Designing a minibinder against peptide deformylase

The target is peptide deformylase from Actinomycetes: MAKRKTKRSPKPAPIRQYGDPVLRTKADPVTMFDDALAQTVELMFASMYEARGVGLAANQIGLSHSLFVMDCEGVVAVVANPRVTDLSEETAIGPEGCLSVSGHNYPTSRAVRATVVGQDQTGAPIEITGEGEVARCLQHETDHLNGKVYLDRLSGEVRRQARQEVETV

The starting binder is: MEESEFENSIEVTVRDGDIETIYRFYISPDKILVITRVRGTTIRRNHNPEELARALKELKREMKRKGLIR

In silico complex, binder last:
């Protein structure tokens, strides 16, 4: 069931789609952990829930902040200046989609366990170690903030199929 | 920062259907460590006392997002 928007919730922002240059630009570090950042976080959650996602990077709504939000498998978190500090050697192929690659989903290989460090919206150090779908989300959202999309991780026949389906009509 | 650096902790367990979220708060005069465990995921947050109000505000926001409080 979609999250119901309240009078206090910000109006969701449109999700930028594959081909938009903002998705290829490395995000700028967050240096101010103030009320303006908190308002941005609320906008990001509202935008993510409206689009029915489990994660959102700021550049997907046109903002250059190194910032992502998530609500994945019970993990609700805000991470500023995320950096992947550990990935398991074990990987798994699983379905992966992106709000910025609307209408598509491809089998994508990711580490089964990942650790991301950064700051929460108050500027306090945060470390998240997740597995499975949470690990996938952590890697996916951190990639966005480095100008990467999950299609960049595809290879072989899957990559060929994705290029045909996403980059053409 | 490690749990072993603290003498005391307080644990809160929150349940939402089959999802169990465990918050453990380690508090000392000069630092706060909050460890959250949910479905195999561990989240570690480090705060200082001057930011305690902001830390509690963030916790309240997370609980609202998860539907655990209004």
């Amino acid at each position: 069931m979609a999250k119901r928007k309240t009078k206090r919730s910000p109006k969701p922002a449109p999700i930028r789609q594959y081909g938009d240059p903002v998705l290829r630009t490395k995000a700028d570090p967050v240096t101010m952990f103030d009320d303006a950042l908190a308002q941005t976080v609320e906008l990001m959650f509202a935008s993510m829930y409206e689009a029915r996602g489990v994660g959102l990077a700021a550049n997907q709504i046109g903002l250059s902040h190194s910032l992502f939000v998530m609500d994945c498998e019970g993990v609700v978190a805000v991470v500023a200046n995320p950096r992947v500090t550990d990935l398991s050697e074990e990987t798994a192929i699983g379905p992966e989609g992106c709000l910025s690659v609307s209408g598509h989903n491809y089998p994508t290989s990711r580490a089964v366990r990942a650790t991301v460090v950064g700051q929460d919206q108050t500027g306090a150090p945060i470390e998240i170690t997740g597995e499975g779908e949470v690990a996938r989300c952590l890697q996916h959202e951190t990639d966005h903030l480095n100008g990467k999309v999950y299609l960049d991780r595809l290879s072989g026949e899957v990559r060929r199929q994705a290029r045909q389906e996403v980059e053409t009509v | 920062m490690e749990e072993s650096e603290f003498e005391n902790s307080i644990e809160v367990t929150v349940r939402d259907g089959d999802i169990e979220t465990i918050y453990r708060f380690y508090i000392s005069p000069d630092k706060i460590l909050v460890i959250t465990r949910v479905r195999g995921t561990t989240i570690r947050r480090n705060h200082n006392p001057e930011e305690l109000a902001r830390a509690l505000k963030e916790l309240k926001r997370e609980m609202k997002r998860k539907g655990l409080i209004r």

All structures and effects here come from comparing computer predictions of the complex, not from measurement.

1. The first mutant changes binder isoleucine 19 to tryptophan. In the starting design, our initial baseline, Ile19 lies on strand 2 and rests against target Gly74. Predicted binding is far weaker. The model cannot place the mutant reliably, which suggests that a bulky indole fits poorly where the smaller aliphatic side chain meets the target loop.

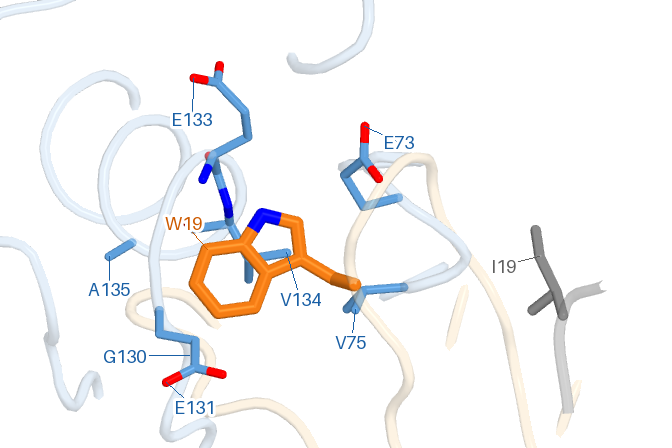
Isoleucine 19 to tryptophan, overlaid on the baseline pose, with the old side chain gray, the new one orange, and target residues including Glu73, Val75 and Val134 blue. Here and below, any dashes link polar atoms that lie close in one sampled model; the text follows the consensus of the predictions, so the two can differ.

2. Two mutations fall in the binder's helix: glutamate 51 to glutamine and glutamate 58 to phenylalanine. Glu51 only grazes target Thr122 and Ala124, while Glu58 lies against target Gln121. This mutant is much less likely to bind, by the model. No dependable pose emerges, so contacts cannot tell us which change is responsible.

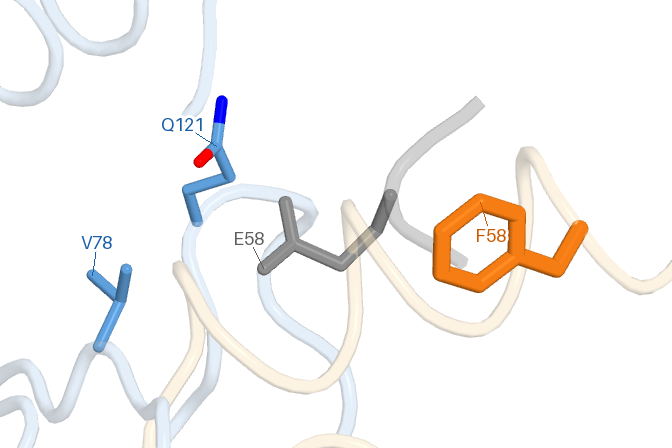
Glutamate 58 to phenylalanine on the baseline pose, near target Val78 and Gln121.

3. Next come asparagine 46 to valine and arginine 61 to alanine. Asn46, on binder strand 4, shares a backbone hydrogen bond with target Pro125, and the helical Arg61 forms a salt bridge with target Glu42. The pair is far inferior by the score, and its placement is uncertain. Alanine cannot keep the salt bridge, a plausible cost, though the valine may also contribute.

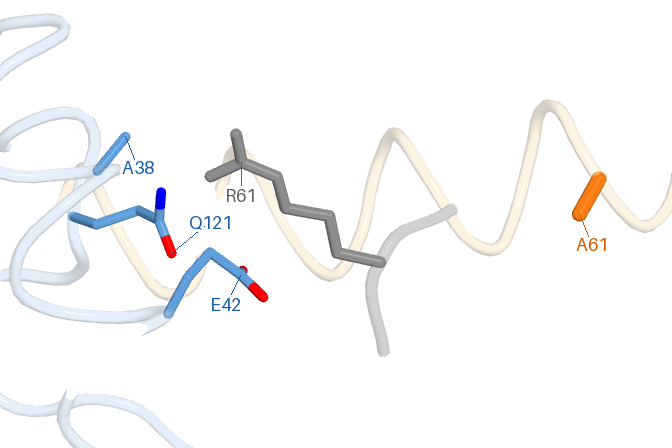
Arginine 61 to alanine on the baseline pose, with target Ala38, Glu42 and Gln121.

4. This mutant takes glutamate 51 to glycine and glutamate 62 to aspartate. Both helix positions touch the target lightly, the first at Thr122 and Ala124, the second at Val76. It is predicted to bind much more weakly. There is no trustworthy pose, but glycine and aspartate both favor helices less than glutamate does, so the binder's own fold may suffer.

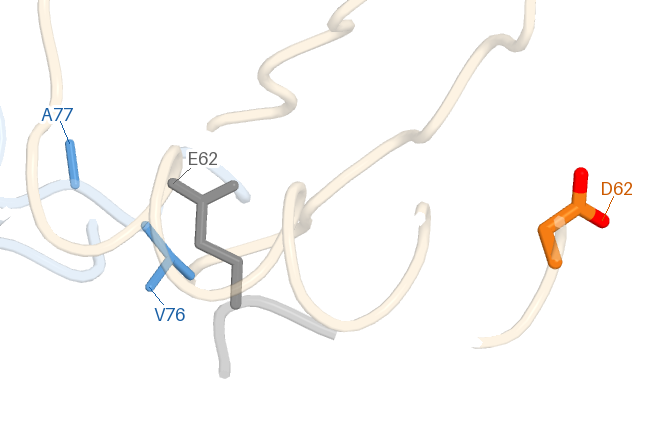
Glutamate 62 to aspartate on the baseline pose, beside target Val76 and Ala77.

5. Threonine 42 to serine is paired with glutamate 51 to lysine. Thr42, on strand 4, pairs its backbone with target Thr129, and Glu51 brushes target Thr122 and Ala124. Predicted binding falls sharply. The binder adopts a different pose, in which neither new residue holds a steady contact. Serine's lower preference for strands or the charge reversal could be at fault.

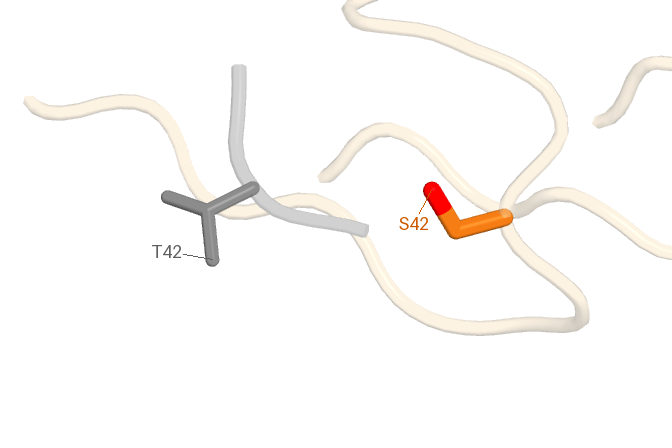
Threonine 42 to serine, with the old binder laid onto the new pose and no target residue near enough to draw.

6. Here the mutations are arginine 45 to serine and glutamate 58 to tyrosine. From strand 4, Arg45 forms a salt bridge with target Asp120 and leans on target Ile126, while Glu58 meets target Gln121. By the model, binding is much less likely, with no settled pose. Serine has neither arginine's charge nor its reach, which may explain part of the loss.

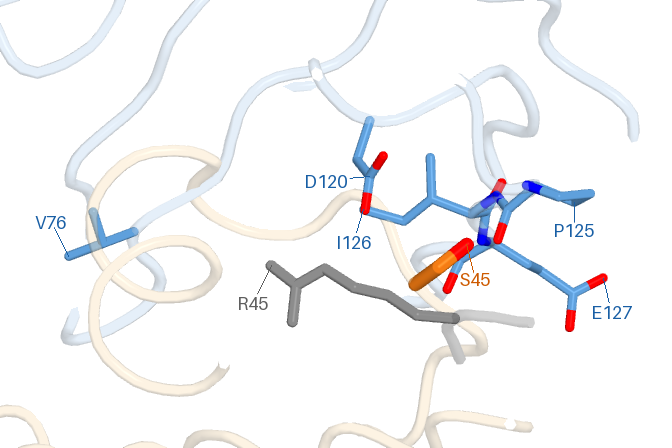
Arginine 45 to serine on the baseline pose, with target Asp120 and Ile126.

7. Three mutations arrive together: isoleucine 19 to leucine, alanine 55 to tyrosine and arginine 65 to asparagine. Ile19 contacts target Gly74. In the helix, Ala55 skims target Thr122, and Arg65 forms a salt bridge with target Glu42 while lying against Phe45 and Val76. The mutant is predicted to bind more tightly and becomes the baseline. Leu19 keeps the Gly74 contact, but neither Tyr55 nor Asn65 steadily engages the target, and binder Lys66 loses its hydrogen bond to target Gly74 and its packing against Val76. Binder Arg70 is no longer near target Arg4, perhaps relieving repulsion. Otherwise the contacts do not explain the gain.

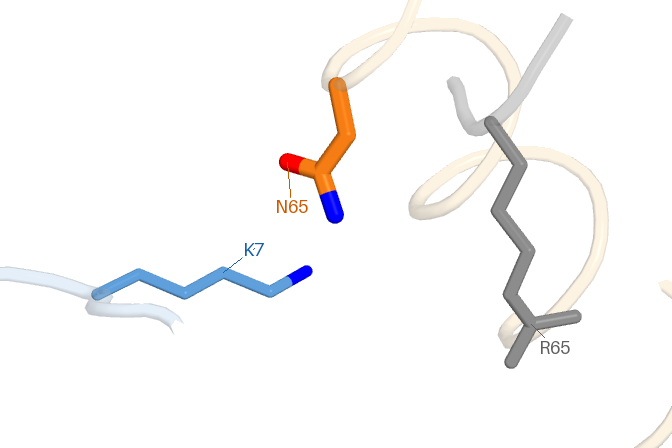
Arginine 65 to asparagine near target Lys7, with the old binder laid onto the new pose.

8. The new baseline receives arginine 39 to asparagine, arginine 45 to tryptophan and glutamate 58 to threonine. Arg39, in a binder loop, pairs with target Glu73, Arg45 contacts target Asp120 and Ile126, and Glu58 now scarcely reaches target Gln121. Predicted binding is much weaker, and the pose is unreliable. Removing the partners of both target carboxylates is a likely cause.

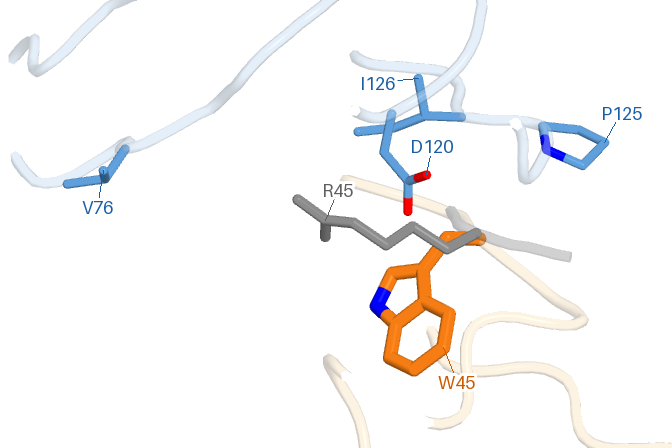
Arginine 45 to tryptophan, with target Val76, Asp120, Pro125 and Ile126.

9. Strand 4 takes threonine 42 to aspartate, arginine 44 to histidine and arginine 45 to methionine. Thr42 and Arg44 make backbone hydrogen bonds to target Thr129 and Glu127, respectively, and Arg45 bridges to target Asp120. The result is far inferior by the score, with no clear placement. The strand loses positive charge and gains a carboxylate, probably a poor match for this acidic surface.

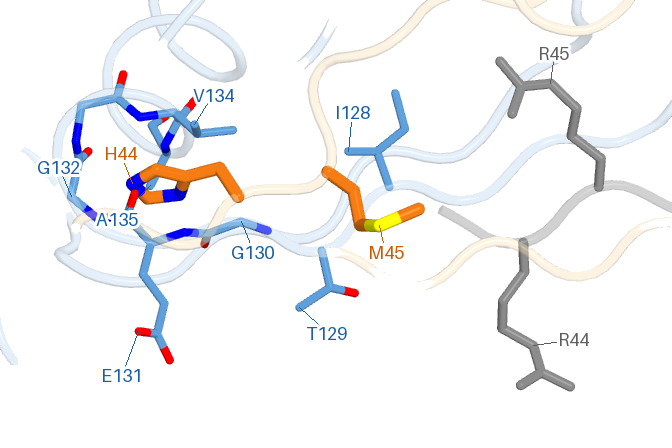
Arginine 44 to histidine and arginine 45 to methionine on the baseline pose, with target residues Ile128 through Ala135.

10. A single mutation, arginine 45 to leucine, replaces the partner of target Asp120 and Ile126. This mutant is predicted to bind far more weakly, and the model finds no convincing pose. Here the position is isolated. Leucine could offer Ile126 a hydrophobic surface but cannot pair with Asp120, so nonpolar contact alone appears insufficient.

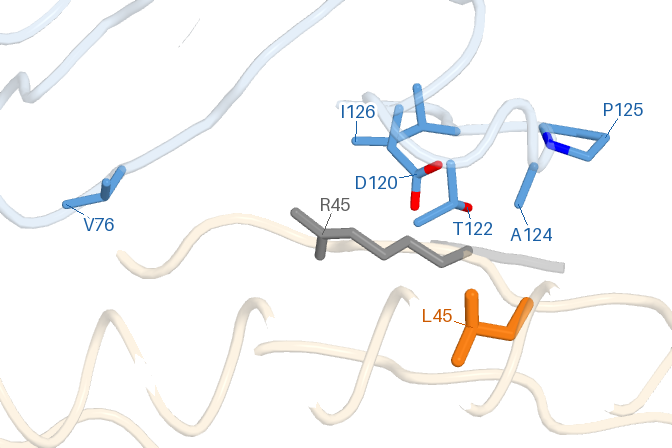
Arginine 45 to leucine on the baseline pose, with target Asp120, Ala124 and Ile126.

11. This mutant combines isoleucine 43 to leucine, arginine 45 to lysine and arginine 54 to lysine. Ile43, on strand 4, sits against target Ile126 and Ile128, and Arg45 pairs with target Asp120. The helical Arg54 rests on target Thr122 and hydrogen-bonds to its backbone. Predicted binding is weaker. Leu43 shifts to target Val75 and Ile128, Lys45 touches Ile126 without the salt bridge, and Lys54 hardly reaches Thr122. Charge is conserved, so arginine's length and hydrogen-bonding geometry may matter, although the leucine could share the blame.

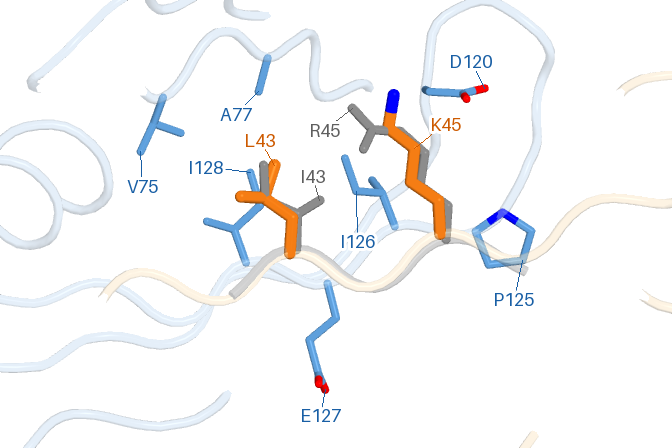
Isoleucine 43 to leucine and arginine 45 to lysine, with target Val75, Asp120, Ile126 and Ile128.

12. Now consider valine 38 to arginine, isoleucine 43 to leucine and asparagine 46 to histidine. Val38, on strand 3, lies against target Gly74 and Val75, Ile43 against target Ile126 and Ile128, and Asn46 against target Pro125. The model rates binding as much less likely. Leu43 and His46 preserve the old contacts. Arg38 hydrogen-bonds to the Gly74 backbone but gives up Val75, and binder Leu19 loses Gly74. A long, charged residue may disturb this compact patch.

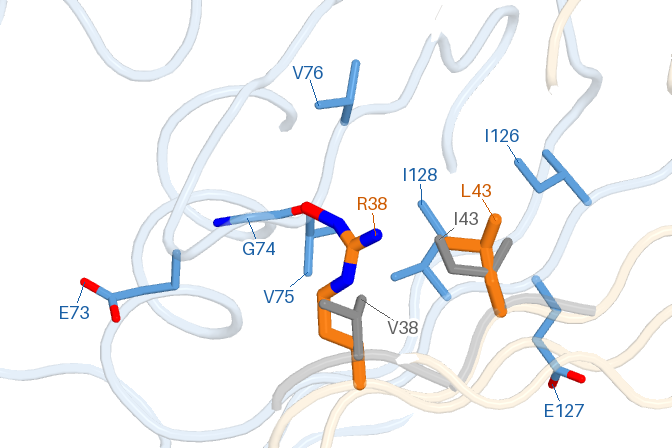
Isoleucine 43 to leucine and valine 38 to arginine, with target Gly74, Val75, Ile126 and Ile128.

13. The mutations are valine 38 to glutamine, arginine 45 to isoleucine and asparagine 46 to tryptophan. On the target, the old residues contact Gly74 and Val75, Asp120 and Ile126, and Pro125, respectively. By the score, this mutant is far inferior. Gln38 hydrogen-bonds to the Val75 backbone, Ile45 keeps only Ile126, and Trp46 spreads across target Pro125, Ile126 and Glu127. Binder Leu19 and Arg39 lose their target partners. The added surface apparently cannot make up for the lost salt bridges and packing.

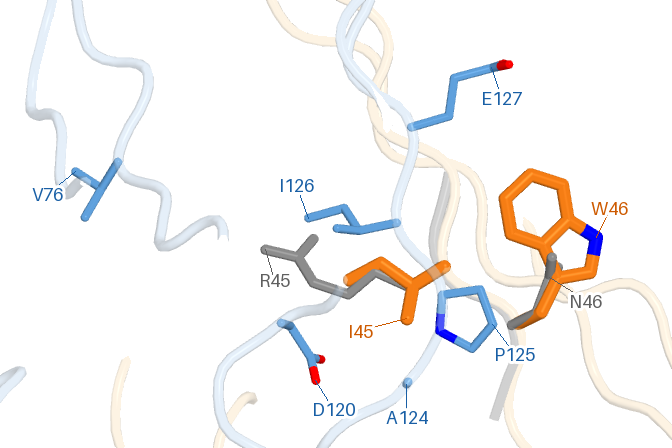
Asparagine 46 to tryptophan and arginine 45 to isoleucine, with target Asp120, Pro125, Ile126 and Glu127.

14. Glycine 40 to serine joins arginine 54 to histidine and lysine 66 to tyrosine. Gly40, in a loop, grazes target Thr129. In the helix, Arg54 bonds to the backbone of target Thr122, and Lys66 lightly touches target Val76. Predicted binding is far weaker, without a credible pose. Histidine may be too short to replace arginine, or the loop may need glycine's flexibility.

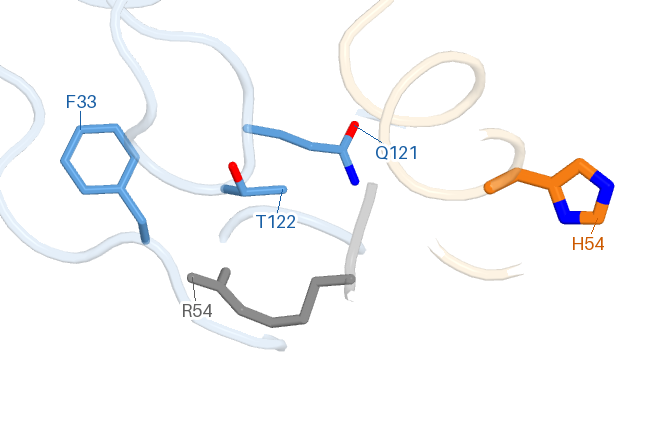
Arginine 54 to histidine on the baseline pose, with target Phe33, Gln121 and Thr122.

15. This mutant carries arginine 39 to lysine, arginine 44 to asparagine and arginine 45 to tyrosine. The arginines contact target Glu73, Glu127 and Asp120, in that order. It is predicted to bind much more weakly, and its position on the target is unresolved. The result fits a need for arginine at position 45, though the other changes cannot be cleared.

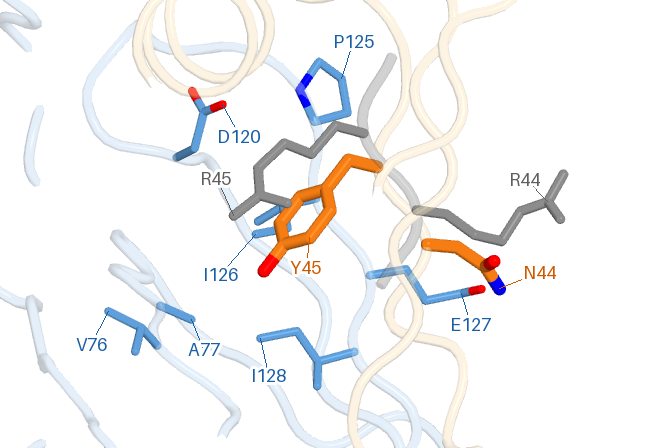
Arginine 44 to asparagine and arginine 45 to tyrosine on the baseline pose, with target Asp120, Ile126 and Glu127.

16. Next are arginine 39 to histidine, glutamate 51 to isoleucine and arginine 54 to leucine. In the baseline these residues meet target Glu73, Ala124 and Thr122, respectively. Binding is far less likely, by the model. His39 only brushes Glu73, and neither Ile51 nor Leu54 holds a steady contact. Binder Arg45, though unchanged, loses its salt bridge to target Asp120, suggesting that surrounding contacts help keep it in place.

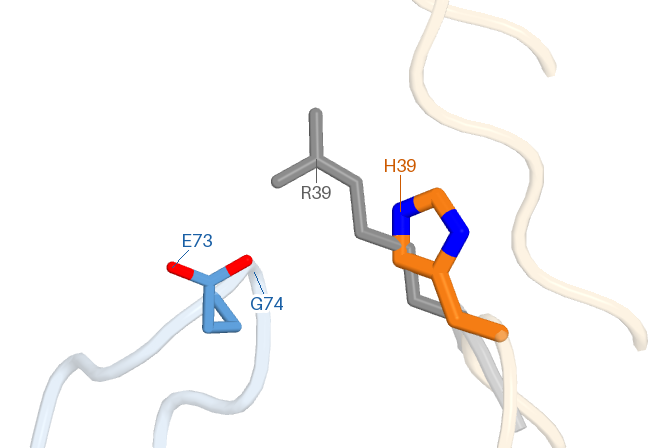
Arginine 39 to histidine, beside target Glu73 and Gly74.

17. The helix receives glutamate 58 to phenylalanine and asparagine 65 to arginine. Glu58 makes only a glancing contact with target Gln121, and Asn65 has no stable partner. Predicted binding is far stronger, and this mutant becomes the baseline. Phe58 settles against target Phe45, Val76 and Val78. Arg65, the starting residue restored, now lies against target Tyr49, hydrogen-bonds to it and forms a salt bridge with target Asp71. Binder His47 gains a hydrogen bond to target Asp120, and binder Glu51 gains packing against target Thr122. Covering a hydrophobic patch and adding polar contacts probably both help. Phe58 and Arg65 also coexist in mutant 2, so their value seems to depend on the rest of the binder, which there differs at positions 19, 51 and 55.

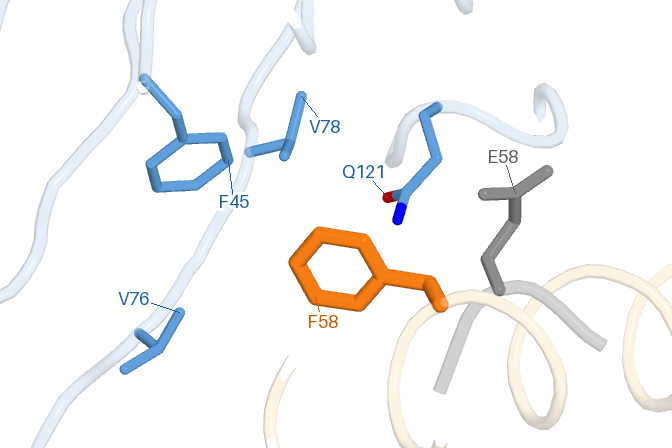
Glutamate 58 to phenylalanine, with target Phe45, Val76, Val78 and Gln121.

18. Glutamate 51 to serine alters a helix residue that now rests on target Thr122 and Ala124. The mutant is superior by the score, and the serine is kept. Ser51 touches both residues only lightly, so added contact does not explain the gain. A small, neutral, polar side chain may sit more easily beside this target loop. The other substitutions at position 51 all come with further mutations and cannot test that idea.

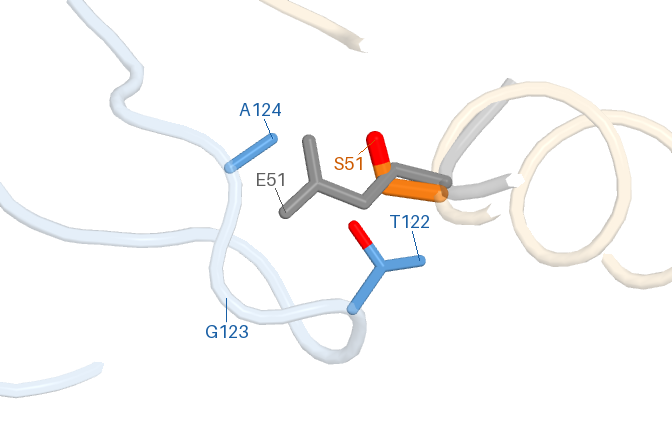
Glutamate 51 to serine, with target Thr122, Gly123 and Ala124.

Mutant 18 is the best design overall and is predicted, with a confidently modelled interface, to bind far more tightly than the start. It differs from the start by isoleucine 19 to leucine, glutamate 51 to serine, alanine 55 to tyrosine and glutamate 58 to phenylalanine.

Its sequence is: MEESEFENSIEVTVRDGDLETIYRFYISPDKILVITRVRGTTIRRNHNPESLARYLKFLKREMKRKGLIR

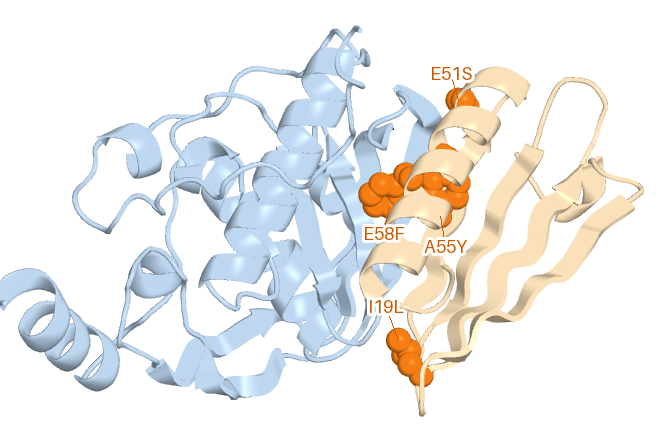
The whole final complex, with the target pale blue, the binder pale orange and side chains that differ from the start as orange spheres.

The predictions favor a binder whose strand 4 pairs with the target backbone, through binder positions 42, 44 and 46 opposite target Thr129, Glu127 and Pro125. The clearest side-chain preference is arginine at 45, reaching target Asp120 and Ile126. Every mutant that replaces it is inferior, though only leucine is tested alone. Modest-sized, largely nonpolar side chains at binder positions 19, 38, 41 and 43 cover target Gly74, Val75, Ile126 and Ile128, with binder Arg39 pairing with target Glu73 and binder His47 bonding to target Asp120.

Along the helix, the predictions favor phenylalanine at 58, over target Phe45, Val76 and Val78, together with arginine at 65 for target Tyr49 and Asp71. Arginines at 54 and 61 serve the target's Phe33 and Thr122 backbones and its Glu42, respectively, and serine suits position 51. The changes to avoid are tryptophan at 19 and, judging from combined mutations, long polar residues at 38, helix-weakening substitutions, and loss of the arginines that face target Glu42, Glu73 and Asp120.